The target is a nucleic acid-binding protein from an unclassified Streptomyces, possibly just one domain of it.

Target sequence: MATTYDFPSDLLAGQEELHQVRAELSALLKRLPWSVEPLDGFSDENGWRKIERPASPGWSEDEQAEVEKLRRRERELAVFVSTHRYWAEITGPDRVRARSDLKRTREPADGDGDGPERDA

Starting minibinder sequence: DSRKRELIEKFYDLYYKIPYNPKNQKELKEFQDLIDKFTDADDEEDQEKVIKEFEKIYKKYKKKQ

This is the structural model for those sequences.
């Protein structure tokens, strides 16, 4: 039987939401231009080096607000998870493993993810 | 504890200033890995090592701009 940790429900929910926010942020950033500000592209060979950058139309105000909202939430959740009181209850090597195990549970399937791995 | 919280927020602020484009993907991954390493570090010695590594890589990134 593998050693498991009995994470508080708010810590589990926080880690799950952090995973969701990171996935949403990644998806959003992939479809947005690479820069927030409108920038002209250029292709320039300064000396013997090639320097190039694609044009970027920038982000709209709504796009900027959505990214800012997700980034603010990402920071809040990262701080919440990393500084949770639960970690003070675990010492030494167990804490290192517990932090790693929490991250492995970051993608449980709804309803299935917690059934077979839960034992007291 | 409040120092750890402050530093995590500062690291994210710096990380978010790196443009999300194909040329920066290696640096973005390095910075994200360092932030994760810092948040998982429980003793001050490990935290200080990560802080110094973060500063070094950030300075290197700024020079490349």
């Amino acid at each position: 039987m593998a050693t498991t940790y009995d994470f508080p429900s708010d810590l589990l929910a926080g880690q799950e939401e952090l995973h969701q926010v990171r996935a949403e942020l990644s998806a959003l950033l992939k479809r947005l231009p690479w820069s927030v500000e409108p920038l002209d592209g250029f292709s320039d060979e300064n000396g013997w080096r090639k320097i190039e950058r694609p044009a970027s139309p920038g982000w709209s105000e709504d796009e900027q607000a959505e990214v800012e909202k997700l980034r603010r939430r990402e920071r809040e959740l990262a701080v919440f998870v990393s500084t949770h009181r639960y970690w003070a209850e675990i010492t030494g090597p167990d804490r290192v493993r517990a932090r790693s195990d929490l991250k492995r549970t970051r993608e449980p399937a709804d309803g299935d993810g917690d059934g077979p791995e839960r034992d007291a | 504890d409040s120092r750890k919280r402050e530093l995590i927020e500062k690291f994210y602020d710096l990380y978010y200033k790196i443009p999300y484009n194909p040329k920066n993907q290696k640096e973005l991954k390095e910075f994200q890995d360092l932030i994760d390493k810092f948040t998982d570090a429980d003793d001050e010695e490990d935290q200080e090592k990560v802080i110094k590594e973060f500063e070094k890589i950030y300075k290197k990134y700024k020079k490349k701009q």

All structures and outcomes here were computed rather than measured, so they are plausible but unconfirmed predictions.

The first round put glutamate in place of the binder's Asp1 and Arg5, and proline in place of Ile8. Asp1 had grazed the target's Thr83, while the other two, in the first helix, lay against its Val79. The variant ranked worse and was dropped. The binder shifted, neither glutamate held a contact, and Pro8 met target Ser82 and Thr83. Proline disrupts helices, which may have contributed.

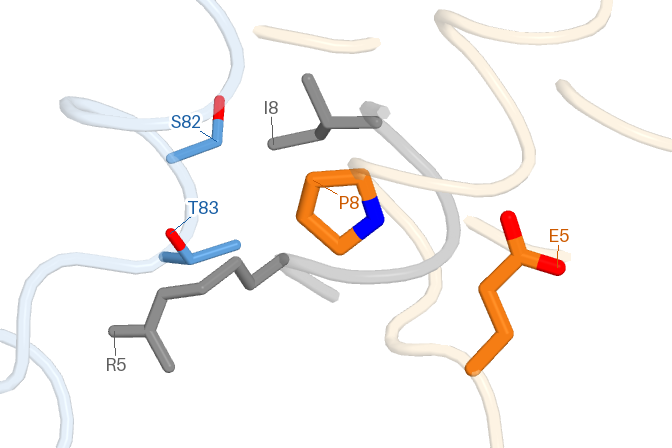
Pro8 and Glu5 near Ser82 and Thr83, with the old binder overlaid on the new pose; old side chains are gray, new ones orange and target residues blue. Only one of the repeated predictions is pictured each time, with dashes for its possible hydrogen bonds; some don't hold up in repeat predictions, and the text doesn't count them.

Next came glutamate in place of Ile8, serine in place of Asp40 and tyrosine in place of Asp42. Besides Ile8's packing, this involved salt bridges from Asp40 to target Lys103 and from Asp42 to target Arg95 and Arg99. Predicted binding was reduced, so the starting design stayed. In a shifted pose, Glu8 met the target's Thr83 and Tyr42 its Gly92 and Pro93. Removing two acids from a positive patch was a likely cost.

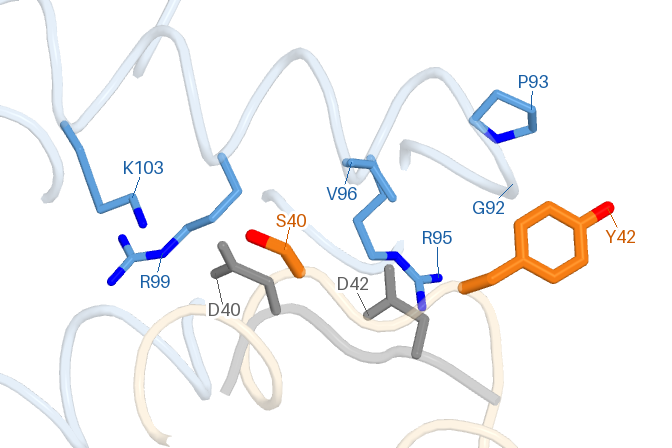
Tyr42 and Ser40 with target Arg95, Arg99 and Lys103.

The third round tried serine in place of Asp1, beside target Thr83, and proline in place of Tyr20, a loop residue resting on target Leu29. This design was expected to be a stronger binder, and both swaps were kept. Ser1 made no lasting contact, whereas Pro20 touched the target's Leu29 and Trp34. Proline may have stiffened the loop against this nonpolar surface.

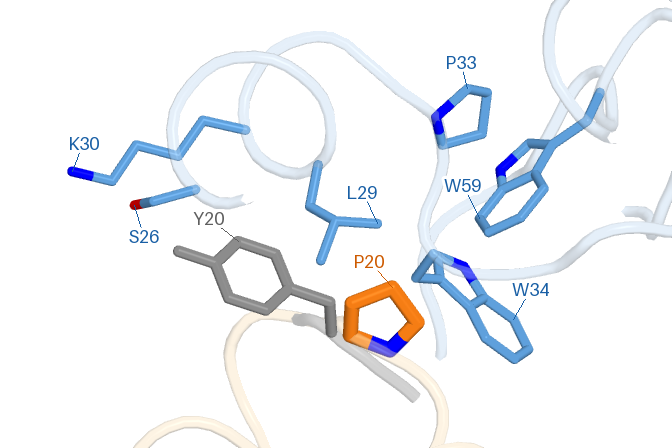
Proline in place of Tyr20, near target Leu29, Trp34 and Trp59.

In the second helix, lysine went in place of Gln32, which had brushed target Arg22 and Glu74, and serine in place of Thr39, which had leaned on target Ser82. The pair was computed to be favorable and was carried forward. Lys32 lay against Arg22 despite their like charges, and Ser39 hardly reached the target. These contacts did not explain the gain.

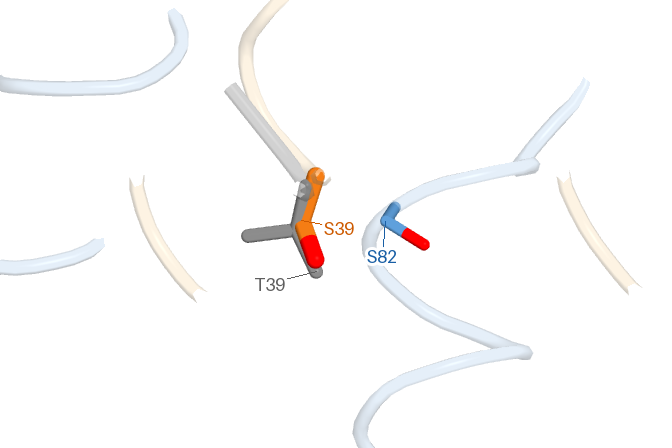
Serine in place of Thr39, beside target Ser82.

Tyrosine in place of Ile8, on target Val79, was then combined with glutamate in place of Tyr16, which had packed on target Arg71 and hydrogen bonded to its backbone and to Glu74. The result ranked far worse than the best design so far. Tyr8 still covered Val79, and Glu16 formed a salt bridge with target Arg75. That bridge probably could not replace the ring's packing and hydrogen bonds.

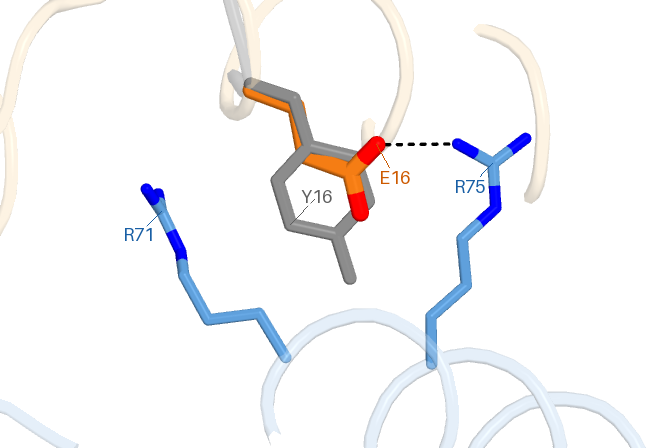
Glutamate in place of Tyr16 near target Arg71 and Arg75, with the old binder overlaid on the new pose.

Another round placed phenylalanine in place of Lys4, lysine in place of Glu9 and methionine in place of Lys29. Lys4 had touched target Thr83 near Arg99, Glu9 had paired with target Arg75, and Lys29 had no regular partner. Predicted binding fell sharply, and the swaps were discarded. The model could not place this binder reliably, leaving no contacts to interpret.

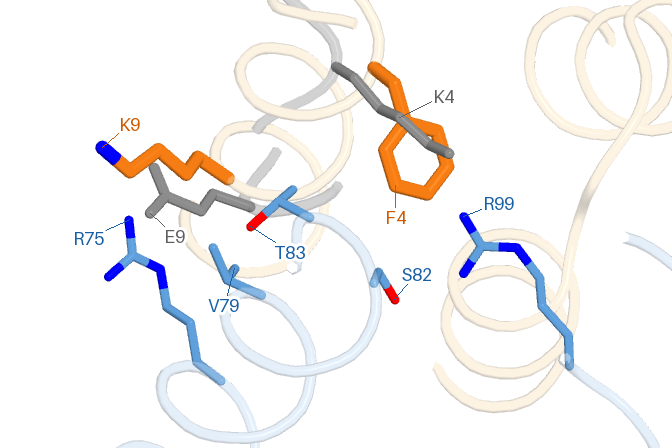
Phe4 and Lys9 with target Arg75, Thr83 and Arg99.

Isoleucine in place of Arg5, on target Val79, came with arginine in place of Asp42, the partner of target Arg95 and Arg99. This variant was expected to be a much weaker binder and was set aside. Ile5 moved to target Thr83, and Arg42 made only glancing contacts. A positive charge facing two arginines was the likelier problem.

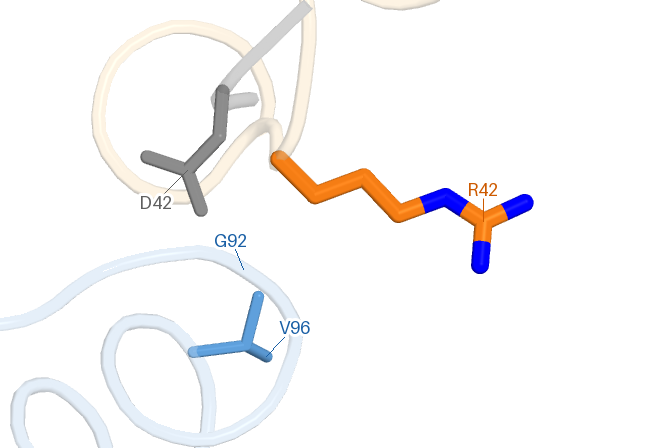
Arginine in place of Asp42 near target Gly92 and Val96, with the old binder overlaid on the new pose.

The following round used leucine in place of Lys4, on target Thr83, and threonine in place of the salt-bridging Asp42. The combination was computed to be strongly unfavorable. Leu4 kept the Thr83 contact, but Thr42 touched only target Gly92. Even a small, neutral replacement gave up the bridges, suggesting that the negative charge itself mattered.

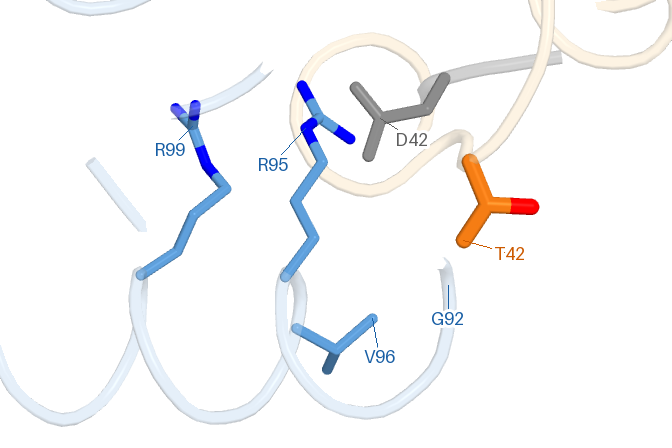
Threonine in place of Asp42, near target Gly92, Arg95 and Arg99.

Glutamine in place of Asp13, valine in place of Pro20 and tyrosine in place of Asn21 followed. Asp13 had paired with target Arg75, while the two loop residues then rested on target Trp59 and Trp34, respectively. The design ranked worse and was not kept. Tyr21 stayed on Trp34, but Gln13 lost the salt bridge and Val20 scarcely touched the target. Either loss could have been responsible.

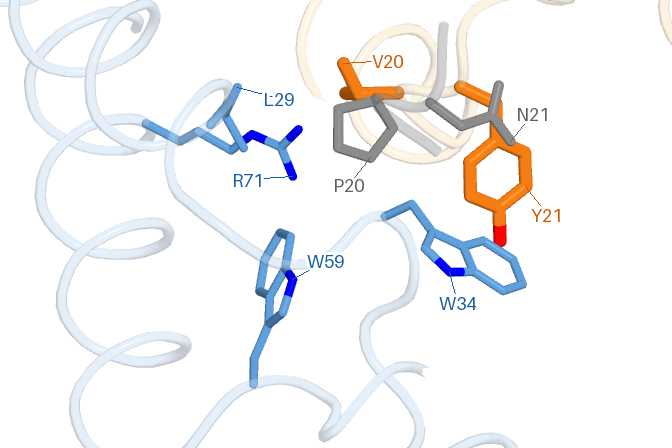
Val20 and Tyr21 with target Leu29, Trp34, Trp59 and Arg71.

Then came leucine in place of Pro19, which had skimmed target Trp34, and tryptophan in place of Asp40, the partner of target Lys103. Predicted binding was greatly reduced. Leu19 only grazed target Arg71, and Trp40 packed on target Ser82, Trp87 and Arg99 as the binder shifted. The added bulk apparently did not make up for the lost charge pair.

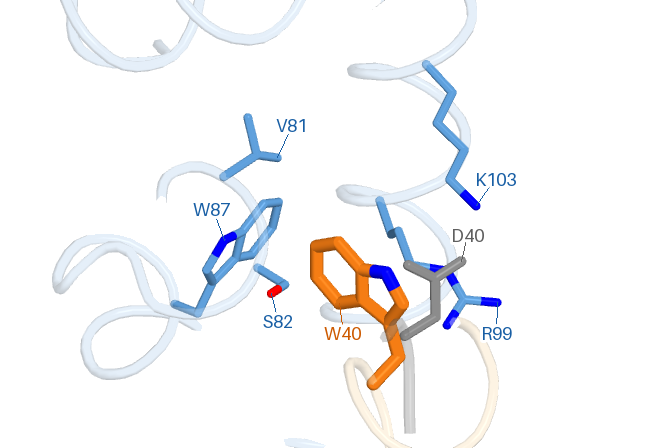
Tryptophan in place of Asp40, among target Ser82, Trp87, Arg99 and Lys103.

The next swaps were tryptophan in place of Tyr12 and asparagine in place of Asp13, the partner of target Arg75. Tyr12 had hydrogen bonded to target Arg22 and lain across Glu74, Arg75 and Ala78. The variant ranked far worse. Trp12 packed toward target Val79 without the Arg22 bond, and Asn13 offered Arg75 only a hydrogen bond. Both the hydroxyl and the charge may have been missed.

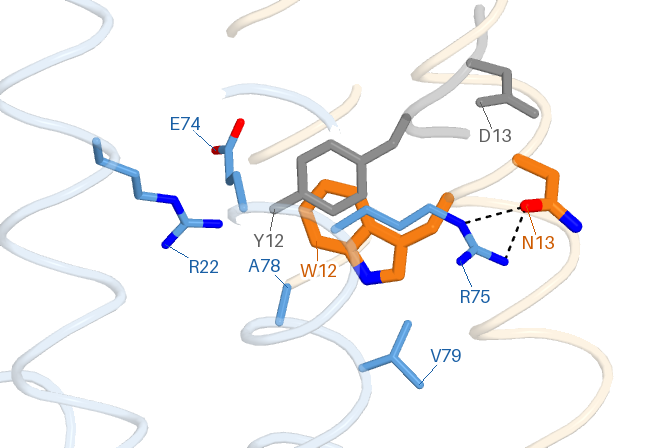
Trp12 and Asn13 with target Arg22, Arg75, Ala78 and Val79.

Still working from the fourth round's design, the twelfth put arginine in place of Glu9, serine in place of Asp36 and glutamate in place of Ser39. The acids had formed salt bridges with target Arg75 and Arg22, respectively, while Ser39 had brushed target Ser82 and Arg99. Predicted binding was improved, making this the best design so far. Arg9 lay along the target's Arg75 and Val79 and paired with its Glu76. Glu39 packed on Ser82 and bonded to Arg99 through its own backbone, Ser36 made little contact, and Lys32 gained a bridge to target Glu74. Together, the new contacts presumably outweighed the lost bridges.

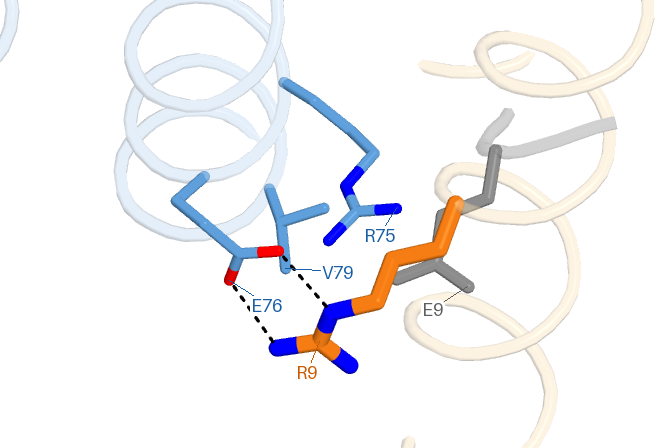
Arginine in place of Glu9, with target Arg75, Glu76 and Val79.

That design received histidine in place of Asn21, glutamate in place of Lys32 and serine in place of Asp33. Asn21 had touched target Ser35 and bonded to the Val36 backbone, Lys32 had bridged to target Glu74 and Asp119, and Asp33 had no steady partner. The variant was expected to bind far more weakly and was dropped. His21 settled on target Trp34, while Glu32 and Ser33 held no contact. Reversing the charge beside two target acids was a plausible cause.

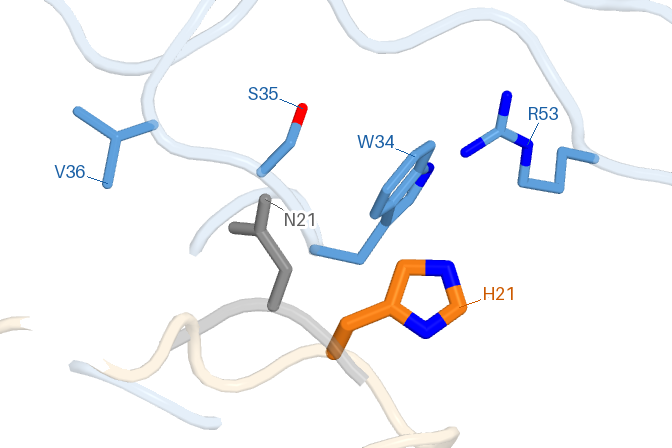
Histidine in place of Asn21, near target Trp34, Ser35 and Val36.

Histidine in place of Asn21 was tried again, now with alanine in place of Arg5, which had covered target Val79 and Thr83. Predicted binding was essentially unchanged, and neither swap was adopted. His21 again met Trp34, and Ala5 barely reached the target. Both old side chains thus seemed dispensable, pointing toward the swaps at 32 and 33 for the previous loss.

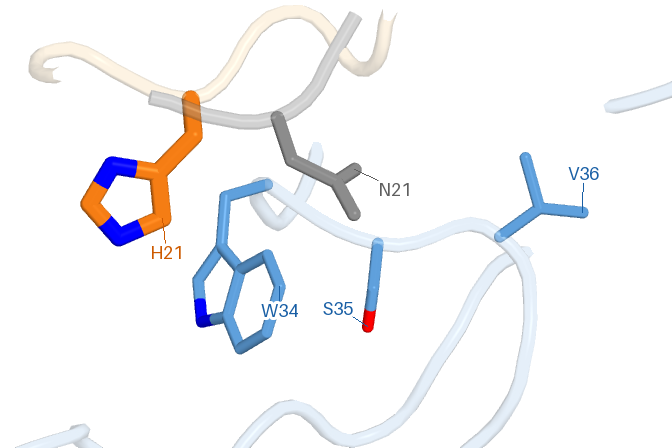
Histidine in place of Asn21, beside target Trp34, Ser35 and Val36.

Phenylalanine in place of Tyr12, the hydrogen-bond partner of target Arg22, was paired with arginine in place of Glu39, on target Ser82. This was computed to be unfavorable. The binder shifted, and Phe12, lacking a hydroxyl, slid toward target Val79 and Ser82. Arg39 bonded to Ser82 but sat near the target's Arg99 and Lys103, which probably repelled it.

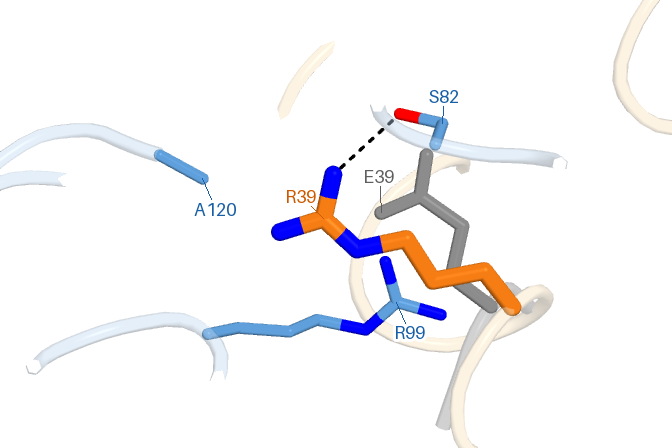
Arginine in place of Glu39 near target Ser82 and Arg99, with the old binder overlaid on the new pose.

A further round put phenylalanine in place of Asn21, by target Ser35 and Val36, and leucine in place of Glu39, by target Ser82 and Arg99. It ranked far worse. No dependable pose emerged, so the cause remained unclear, although both swaps had made polar positions greasy.

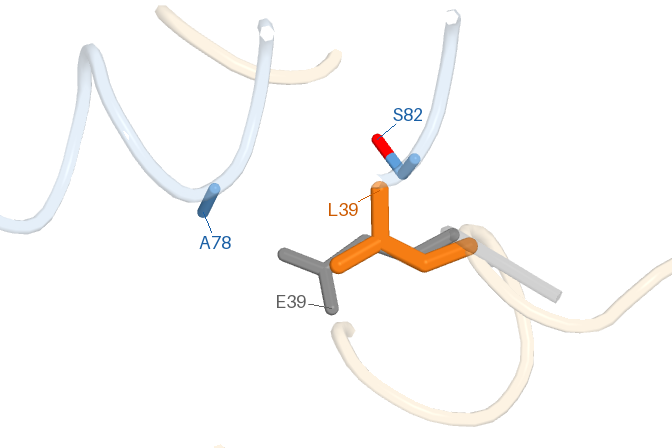
Leucine in place of Glu39 near target Ala78 and Ser82, with the variant overlaid on the earlier pose.

Leucine in place of Tyr15, which had no steady target contact, accompanied threonine in place of Glu39, on target Ser82. The design ranked about the same and was not adopted. Leu15 also stayed clear of the target, and Thr39 kept the Ser82 contact. Position 39 apparently did not require a negative charge.

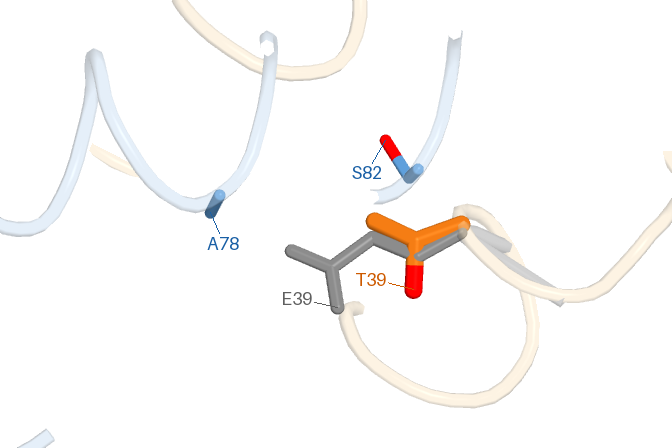
Threonine in place of Glu39, near target Ala78 and Ser82.

Histidine in place of Lys4, proline in place of Ile8 and phenylalanine in place of Tyr16 came next. The old residues had touched target Thr83, Val79, and Arg71 with Glu74, respectively. Predicted binding was much reduced. The binder shifted, His4 made only faint contacts, and Pro8 again met Ser82 and Thr83. Phe16 still packed but lost tyrosine's hydrogen bonds. That loss and a proline within the helix could both have contributed.

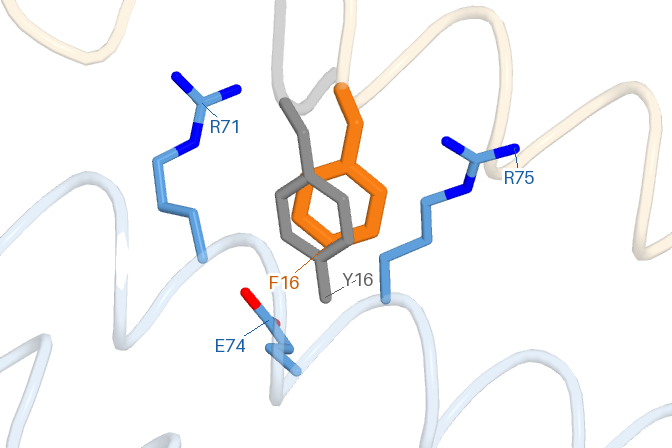
Phenylalanine in place of Tyr16 with target Arg71, Glu74 and Arg75, the old binder overlaid on the new pose.

The best design overall came from the twelfth round. It carried Ser1, Arg9, Pro20, Lys32, Ser36 and Glu39, ranked far better than the start, and had a confidently predicted interface.

Final sequence: SSRKRELIRKFYDLYYKIPPNPKNQKELKEFKDLISKFEDADDEEDQEKVIKEFEKIYKKYKKKQ

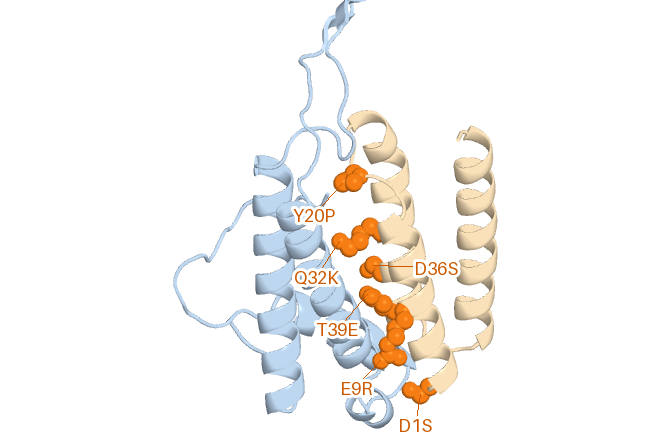
The final complex, with the target pale blue, the binder pale orange and side chains that differ from the start as orange spheres.

Because swaps always came in groups, the lessons for single positions were inferences. Along the target helix from Arg71 to Thr83, the predictions favored a binder with isoleucine at 8 on Val79, arginine at 9 reaching Glu76, aspartate at 13 pairing with Arg75, and tyrosines at 12 and 16 that both packed and hydrogen bonded. They also favored aspartates at 40 and 42 facing the target's Arg95, Arg99 and Lys103, lysine at 32 near its Glu74 and Asp119, and proline at 20 against its loop around Trp34 and Trp59. Binder positions 5 and 15 looked more tolerant, as did 21 and 39 with modest polar side chains. The predictions argued against proline at 8, removing either tyrosine's hydroxyl, neutralizing the acids at 13, 40 or 42, and positive charge at 39 or 42. Every variant that replaced Lys4 also fared badly, though its contacts did not show why.